Side-chain swaps in a minibinder against a Sutterella phage tail tube protein

The target is a phage tail tube protein from Sutterella. The site in question combines a short helical stretch, parts of several strands and the surrounding loops, and the binder is a helical miniprotein of 80 residues.

Target sequence: MDKLAGTCYVKVDGEMLLLQGSLALPLGTASRETIIANGKPVGYSETEVAPYISGTFVVNADFPLETLVNGTAMTVTAECANGLNYTLSDAYLAGDPPEWSPQDNSTVTLRFEGKKGAFA

Starting binder: ESKEEFLKRIQRELAEAIQVALERTVSFRKQIKELRRRVEAGEVSEDELEALKREFEEFKRGALKSIAAAMKYAKELYDQ

Co-folded model of the target and the binder:
């Protein structure tokens, strides 16, 4: 069922992000239950978690900073070698502050949240 | 410091600047969303929301300009 995550590619408005590390998608049982159920309602499990894509990405001189800073309705696509393709519509940067390791100094952790997510 | 060490330091500084800019962007968006809700509820004036929006725009202009210049510089150093 699960495939190697290291063979996925992510694009933001057509600009490629170089994935280095794990990629998390909101595929319930197949995405390892990465949907966050914070502030659980009493007895309700229907609360929709915002669709998301998150991962660790290489920062280089071609990093699409302007797109990420200005984007409030971005299209983010994760394309994986196992056949999974996930498109996040009307997306923006969200979540916790990006993580950075001084010793690995060329990556940043990003989380995109959007209004619609769809597998293709 | 050697040329290779210099280039690594430049890349590290660039990555850190990018991380800070992204963190600030997320923070501004959260603040604006929350303040907009309060304006709609009549709890704060629209002037406060406009001031925060202006602050975000000033941040974007400054950060993007300086970081884009740094990215271009780093790319030129590698291409020689």
């Amino acid at each position: 069922m699960d495939k190697l995550a290291g063979t996925c590619y992510v694009k933001v408005d057509g600009e490629m992000l170089l994935l280095q590390g794990s990629l998390a998608l909101p595929l319930g049982t197949a995405s390892r239950e990465t949907i966050i159920a914070n502030g659980k309602p009493v007895g309700y499990s229907e609360t929709e978690v915002a669709p998301y894509i998150s991962g660790t990405f290489v920062v280089n001189a071609d990093f699409p900073l302007e797109t990420l800073v200005n984007g409030t309705a971005m299209t983010v696509t994760a394309e994986c070698a196992n056949g999974l393709n996930y498109t996040l519509s009307d997306a923006y940067l969200a979540g916790d502050p990006p993580e950075w390791s001084p010793q690995d100094n060329s990556t940043v952790t990003l989380r995109f949240e959007g209004k619609k997510g769809a597998f293709a | 410091e050697s040329k290779e060490e210099f280039l690594k330091r430049i890349q590290r500084e660039l990555a850190e600047a990018i991380q800070v800019a992204l963190e600030r962007t997320v923070s501004f968006r959260k603040q604006i969303k929350e303040l907009r809700r309060r304006v709609e509820a009549g709890e704060v004036s629209e002037d406060e929301l406009e001031a925060l929006k202006r602050e975000f725009e000033e941040f974007k202009r400054g950060a993007l300009k300086s970081i884009a210049a740094a990215m271009k510089y780093a790319k030129e150093l590698y291409d020689q």

At the start, binder helix 1 lays A15, I18, L22, T25 and V26 across a nonpolar surface that includes target V59, F63, L65, L68, V69 and L93. Helix 2 runs alongside, bringing K60, L64, I67, M71 and K75 against the target segment from A61 to V69. Every structure here is a prediction, and every change in binding is a computational assessment of such a structure, with nothing measured. Each round applies its swaps to the current lead, the best design up to that point.

1. I18V is computed to be favorable. The isoleucine on helix 1 touches target V59, F63 and L65, while valine, one carbon smaller, keeps V59 and F63. The salt bridge from binder K75 to target D62 also disappears, so the contacts alone do not explain the gain. V18 is carried forward.

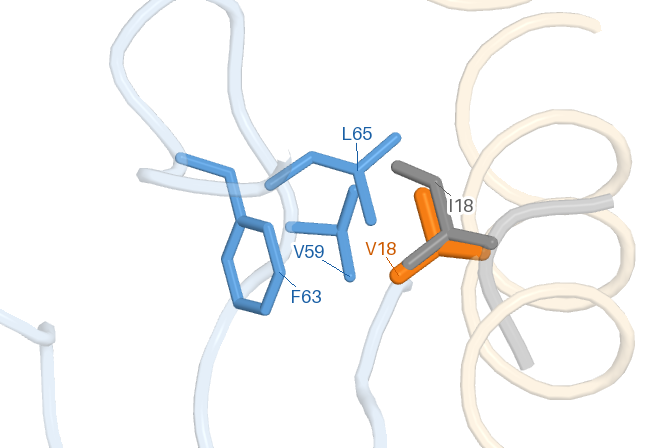
I18V beside target V59, F63 and L65, with the old side chain in gray, the new one in orange and target residues in blue. Each close-up shows one of several predicted models, with close polar atoms joined by dashes; the text counts only contacts that most of the models share.

2. With L64Q, predicted binding is far weaker. The leucine on helix 2 rests against L65, E66 and V69 of the target's helix, and with glutamine the binder can no longer be placed reliably. A polar amide probably pays to shed water on this largely greasy surface and gets little back. Leucine stays.

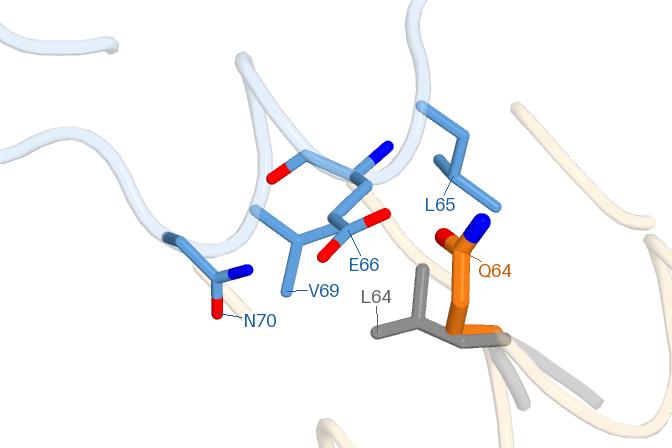
L64Q with target L65, E66, V69 and N70.

3. L14V is computed to be strongly unfavorable and is dropped. The leucine only grazes target V59, yet the variant has no dependable docking arrangement. So light a contact does not account for the loss; valine's lower helix propensity or altered packing within the binder may be responsible.

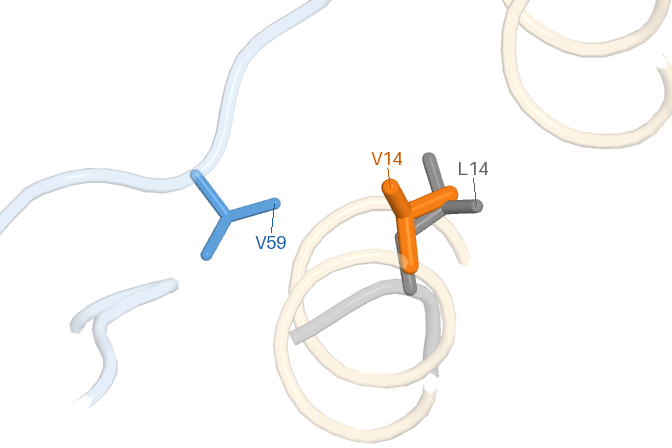
L14V near target V59, with the variant superimposed on the earlier design's pose.

4. Q11T and V26W together weaken predicted binding. In the current lead, Q11 hydrogen-bonds to the backbone of target V59 and V26 sits against target L93; where the variant sits is uncertain. Threonine may be too short for that bond, or tryptophan too large for the space, and this round cannot separate the two. Neither is kept.

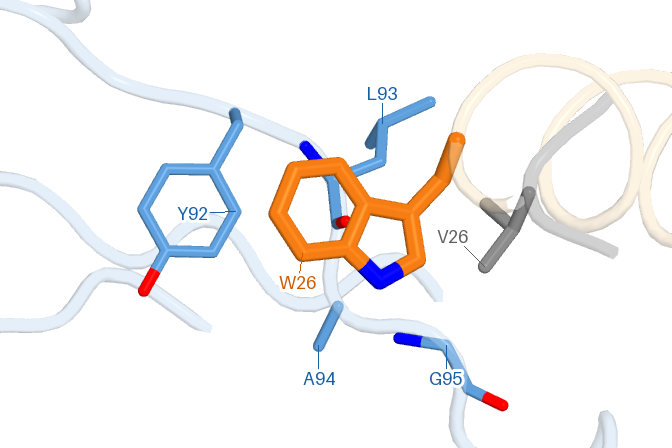
V26W beside target Y92, L93, A94 and G95.

5. Predicted binding is much weaker with Q11L, R29G, L64I and K75Y, and no trustworthy complex emerges. Leucine cannot reproduce Q11's bond to the target V59 backbone, nor glycine R29's bonds to the backbone of target V69 and G71. The other swaps reshape side chains that meet the target's helix and target A61. Any of these could contribute, and all are discarded.

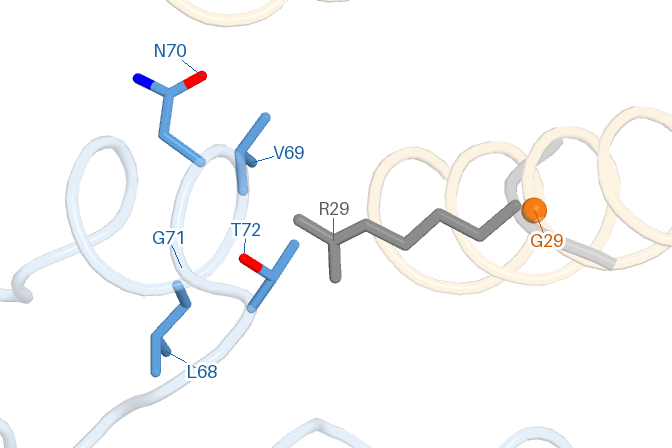
R29G overlaid on the earlier design's pose, with target L68, V69, N70, G71 and T72.

6. The combination K8L, A15L, V26N and I67F is computed to be unfavorable. Binder position 8 makes no lasting contact either way, and position 67 stays on target L65. L15 adds target W100 and V108 to the alanine's V59, S106 and T107, whereas N26 merely brushes target L93 and G95. Losing the valine's nonpolar packing on L93 is a plausible cost, though it is not isolated. The current lead stands.

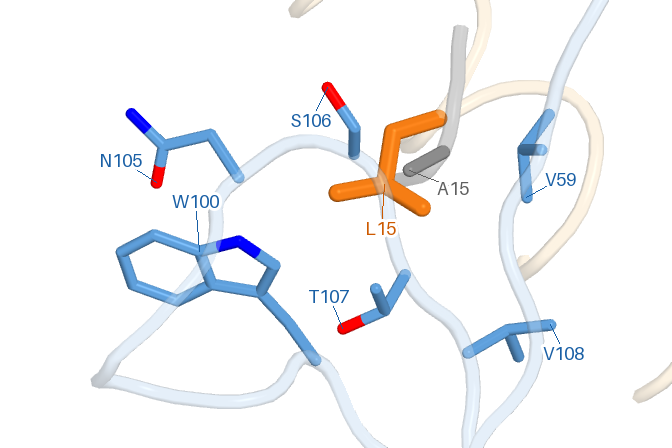
A15L among target V59, W100, S106, T107 and V108.

7. E16R, L22F, I67L and M71Q give far weaker predicted binding. Beforehand, E16 skims target W100, I67 meets target L65, M71 lies on target A61 and F63, and L22 nestles among target F63, L65, L68 and L93. The variant cannot be docked with confidence and is set aside. Crowding by the phenylalanine ring is one possible cause among several.

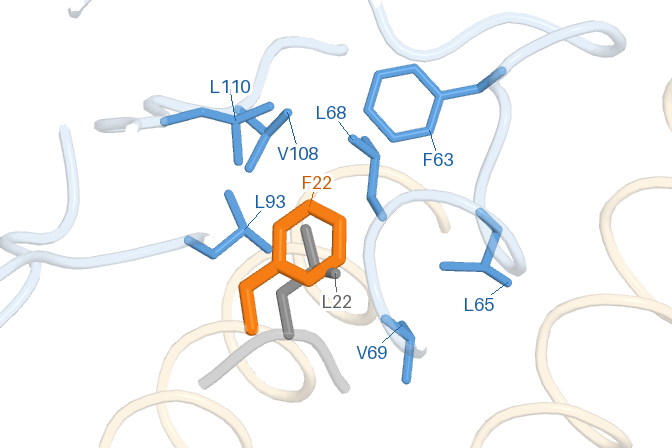
L22F surrounded by target F63, L65, L68, L93 and L110.

8. L22E is computed to be highly unfavorable, leaving no credible bound position. The leucine's neighbors, target F63, L65, L68 and L93, are all hydrophobic. A carboxylate there would presumably be buried without a countercharge, and since this is a single swap, the loss belongs to binder position 22. It is not adopted.

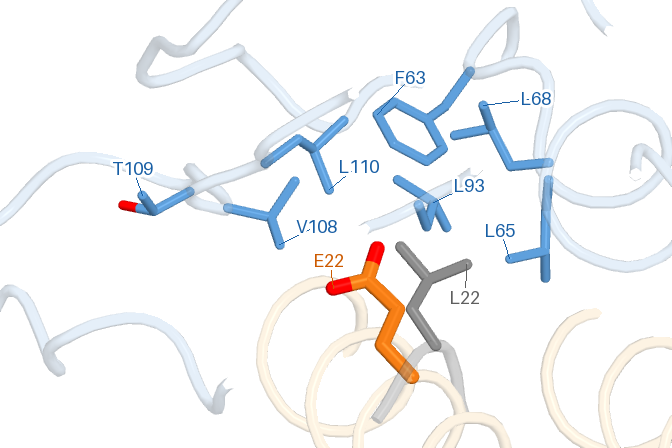
L22E placed on the earlier design's pose, among target F63, L65, L68, L93 and L110.

9. Pairing L22R with R29I makes predicted binding far weaker, and the binder's placement is again unresolved. Arginine brings a positive charge to the same hydrophobic patch, while isoleucine cannot bond to the backbone of target V69 and G71. Alongside round 8, this suggests that the patch dislikes either charge, although R29I may share the blame. Both swaps are dropped.

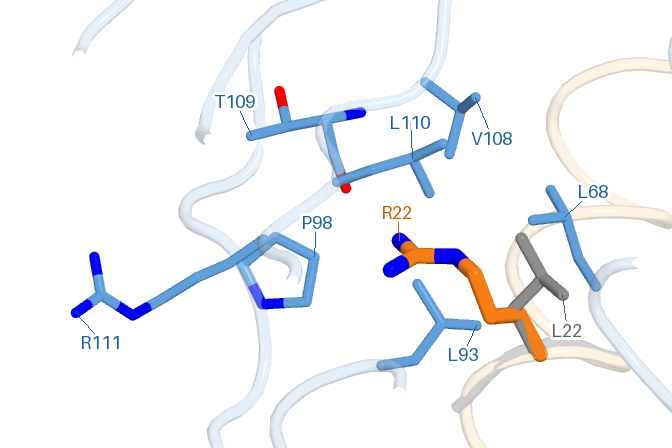
L22R superimposed on the earlier design's pose, near target L68, L93, P98, V108 and L110.

10. Q19N, R29K, K60Q and I67K are computed to be very unfavorable as a set. In the current lead, Q19 lies against target W100 and V108, R29 bonds to the target backbone, K60 touches target V69 and bonds to N70, and I67 covers target L65. With no reliable structure for the variant, shorter polar side chains and a charge beside L65 remain only candidate explanations. Nothing is carried forward.

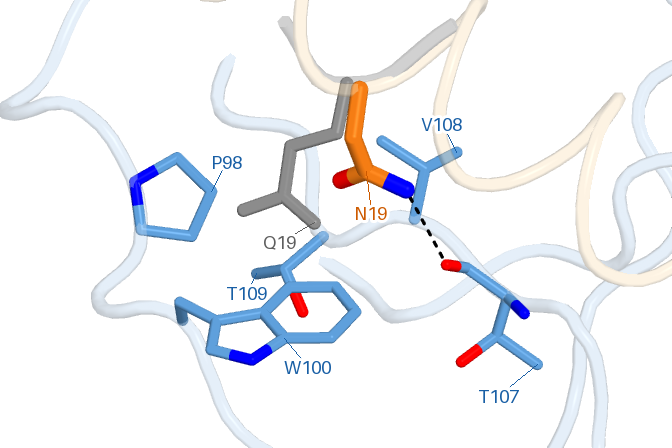
Q19N with target P98, W100, T107, V108 and T109.

11. Q11R with V26A leaves predicted binding about the same. Arginine gives up the glutamine's bond to the target V59 backbone and only skims target S106. Alanine keeps the valine's contact with target L93 and also meets A94. The effects may offset each other or both be small, and the current lead is retained.

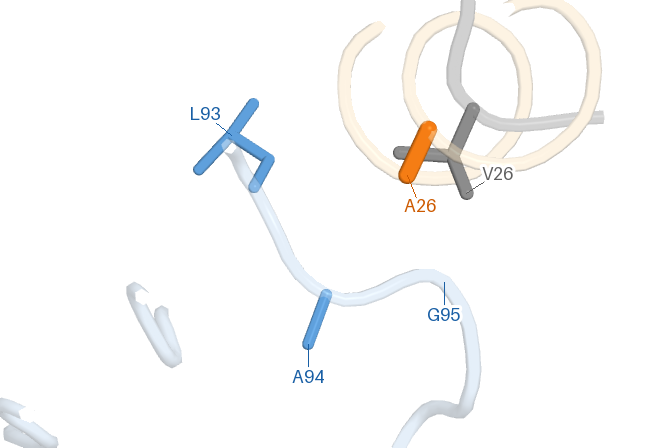
V26A next to target L93, A94 and G95.

12. Predicted binding is stronger with E23N. The glutamate leans on target P98, and the asparagine on neighboring P97. This target loop also carries D96, so removing a negative charge nearby may help, although the change in contacts does not establish that. N23 joins the current lead.

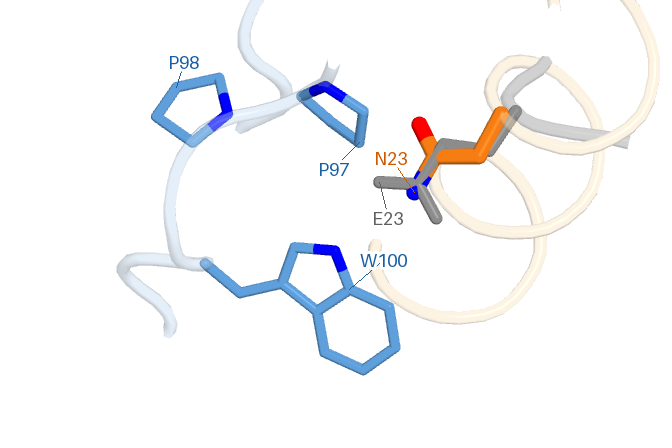
E23N beside target P97, P98 and W100.

13. L22V together with A74F is computed to be favorable. Valine lets go of target F63, L65 and L68, keeps L93 and picks up L110, so its packing is now on the strands. On helix 2, phenylalanine reaches target A61 where alanine has no steady contact. Binder E16 meanwhile loses its contact with target W100. Either swap could supply the gain, but position 22 evidently accepts a smaller nonpolar residue in this setting. Both are kept.

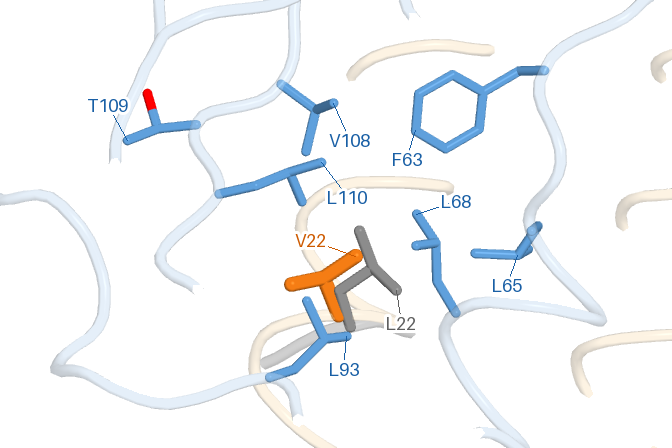
L22V among target F63, L65, L68, L93, V108 and L110.

14. V26A on its own weakens predicted binding. The valine now touches target L93 and A94, and alanine holds only A94; binder K30 also loses its hydrogen bond to the backbone of target G95. In round 11, on an earlier lead and with Q11R, alanine still reaches L93, which may explain the different outcome. Valine remains.

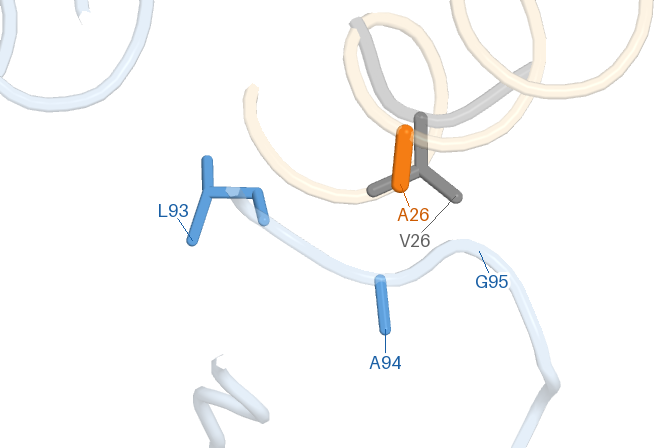
V26A against target L93, A94 and G95.

15. T25I and R29N are computed to be roughly neutral. Isoleucine extends the threonine's contact with target V69 to L93, and asparagine trades the arginine's backbone bonds at target V69 and G71 for the backbone of L93. Elsewhere, binder V22 gains target V108 and binder M71 gains target L65, while binder K60 loses its bond to target N70. Gains and losses appear to balance, and the current lead is unchanged.

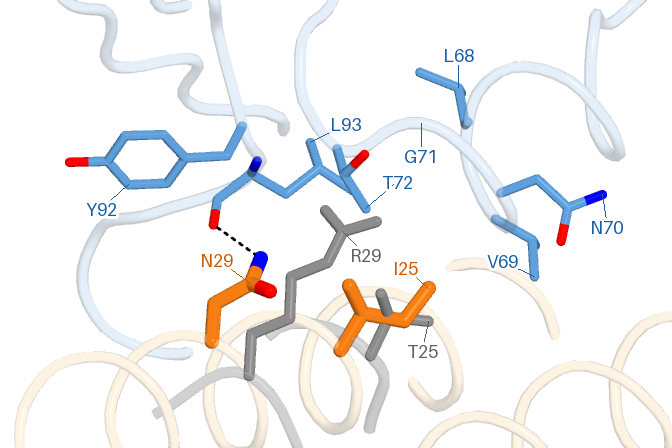
R29N and T25I with target V69, N70, G71, Y92 and L93.

16. A17S makes no appreciable difference to predicted binding. Neither alanine nor serine has a persistent contact with the target, so the added hydroxyl seems to have nothing to offer the interface. Alanine is retained.

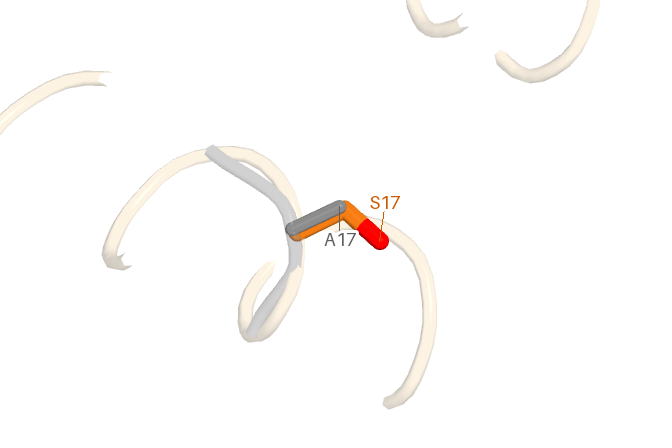
A17S, with no target residue close enough to be drawn.

17. Predicted binding is far weaker for A15F with V26F. F15 adds target W100, S101 and P102 to the alanine's contacts, and F26 keeps target L93 while exchanging A94 for D96, P97 and P98. Binder V18 and Q19 also gain target W100, and binder A21 gains target L65. However, binder Q11 loses its bond to the target V59 backbone and its contact with S106, and the backbone of binder R12 no longer bonds to target S106. The rings probably shift helix 1 out of its close fit, at a cost that the extra contacts cannot repay. Neither is kept.

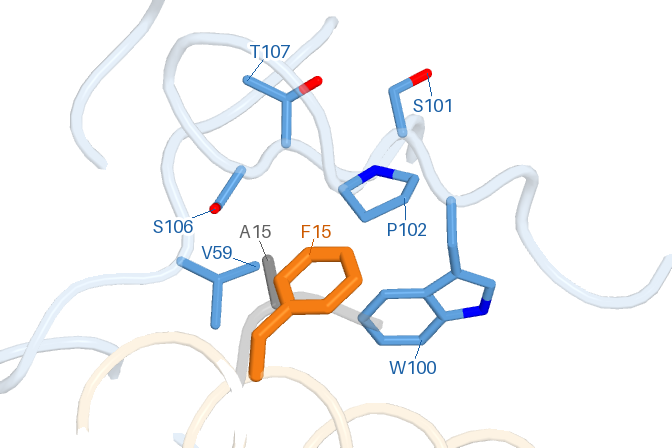
A15F among target V59, W100, S101, P102, S106 and T107.

18. T25I, R29N, I67L and M71Q are computed to be favorable together. As in round 15, I25 spans target V69 and L93, N29 bonds to the L93 backbone, and binder K60 loses its bond to target N70. L67 keeps the isoleucine's contact with target L65. Where methionine simply rests on target A61 and F63, Q71 hydrogen-bonds to the backbone of target N60, A61 and F63 and touches A61 and L65; binder F74 also gains target N60. Since T25I and R29N are neutral by themselves, the helix 2 pair appears to tip the balance, plausibly because the glutamine amide can both donate to and accept from the loop backbone. That pair also appears in round 7, which points to E16R, L22F or the earlier background for the loss there. All four swaps are carried forward.

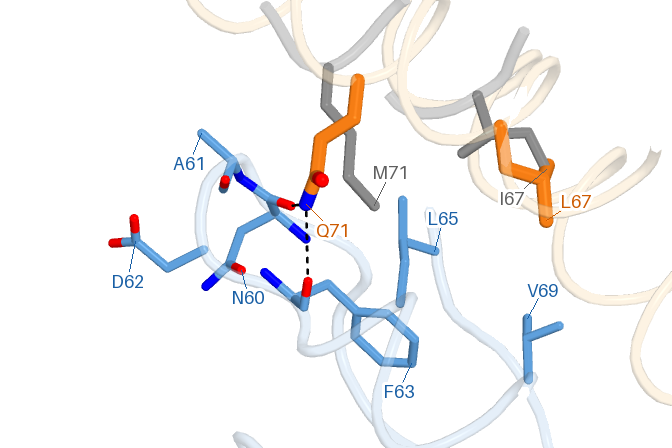
M71Q and I67L beside target N60, A61, D62, F63, L65 and V69.

19. With N23Y, predicted binding is essentially unchanged. Asparagine touches target P97, and tyrosine covers both P97 and P98. Aromatic rings often stack well on proline, but the broader contact brings no computed advantage here, so asparagine stays.

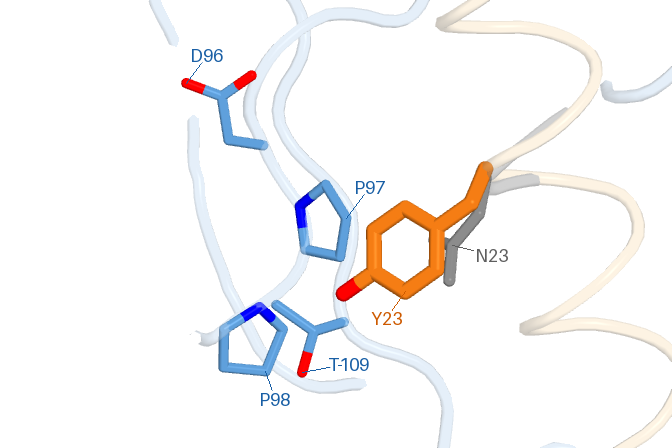
N23Y near target D96, P97, P98 and T109.

The best design overall comes from round 18 and carries I18V, L22V, E23N, T25I, R29N, I67L, M71Q and A74F. Its predicted binding is far stronger than that of the starting binder, and its interface is modelled with confidence.

Final binder: ESKEEFLKRIQRELAEAVQVAVNRIVSFNKQIKELRRRVEAGEVSEDELEALKREFEEFKRGALKSLAAAQKYFKELYDQ

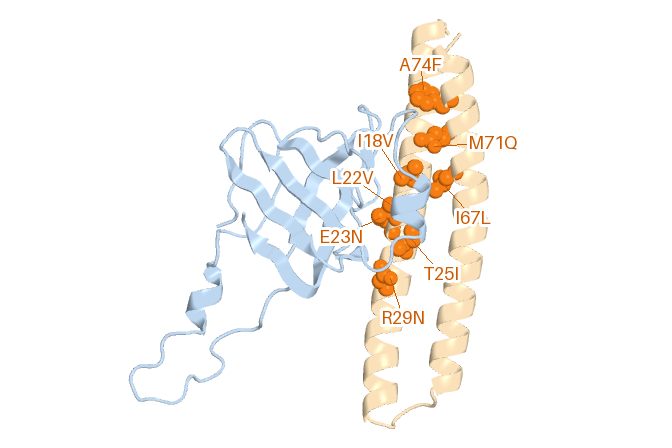
The whole final complex, with the target in pale blue, the binder in pale orange and the side chains that differ from the start as orange spheres.

Against this target, the predictions favor a row of compact nonpolar side chains on helix 1. Binder L14, A15 and V18 gather around target V59, while V22, I25 and V26 surround target L93. On helix 2 they favor leucines at 64 and 67 against the target's helix, and the best design adds F74 over target N60 and A61.

Around that core, the predictions favor polar side chains that reach the target's backbone: binder Q11 to target V59, Q19 to T109, N29 to L93, K30 to G95, and Q71 to the loop from N60 to F63. Binder K30 also forms a salt bridge with target D96, and at binder position 23 a neutral residue is preferred to glutamate.

The clearest things to avoid on the binder, each computed as a single swap, are glutamate at 22, glutamine at 64, valine at 14 and, in the later background, alanine at 26. Arginine or phenylalanine at 22 and bulky residues at 15 and 26 also look unfavorable, though that evidence comes only from combined swaps.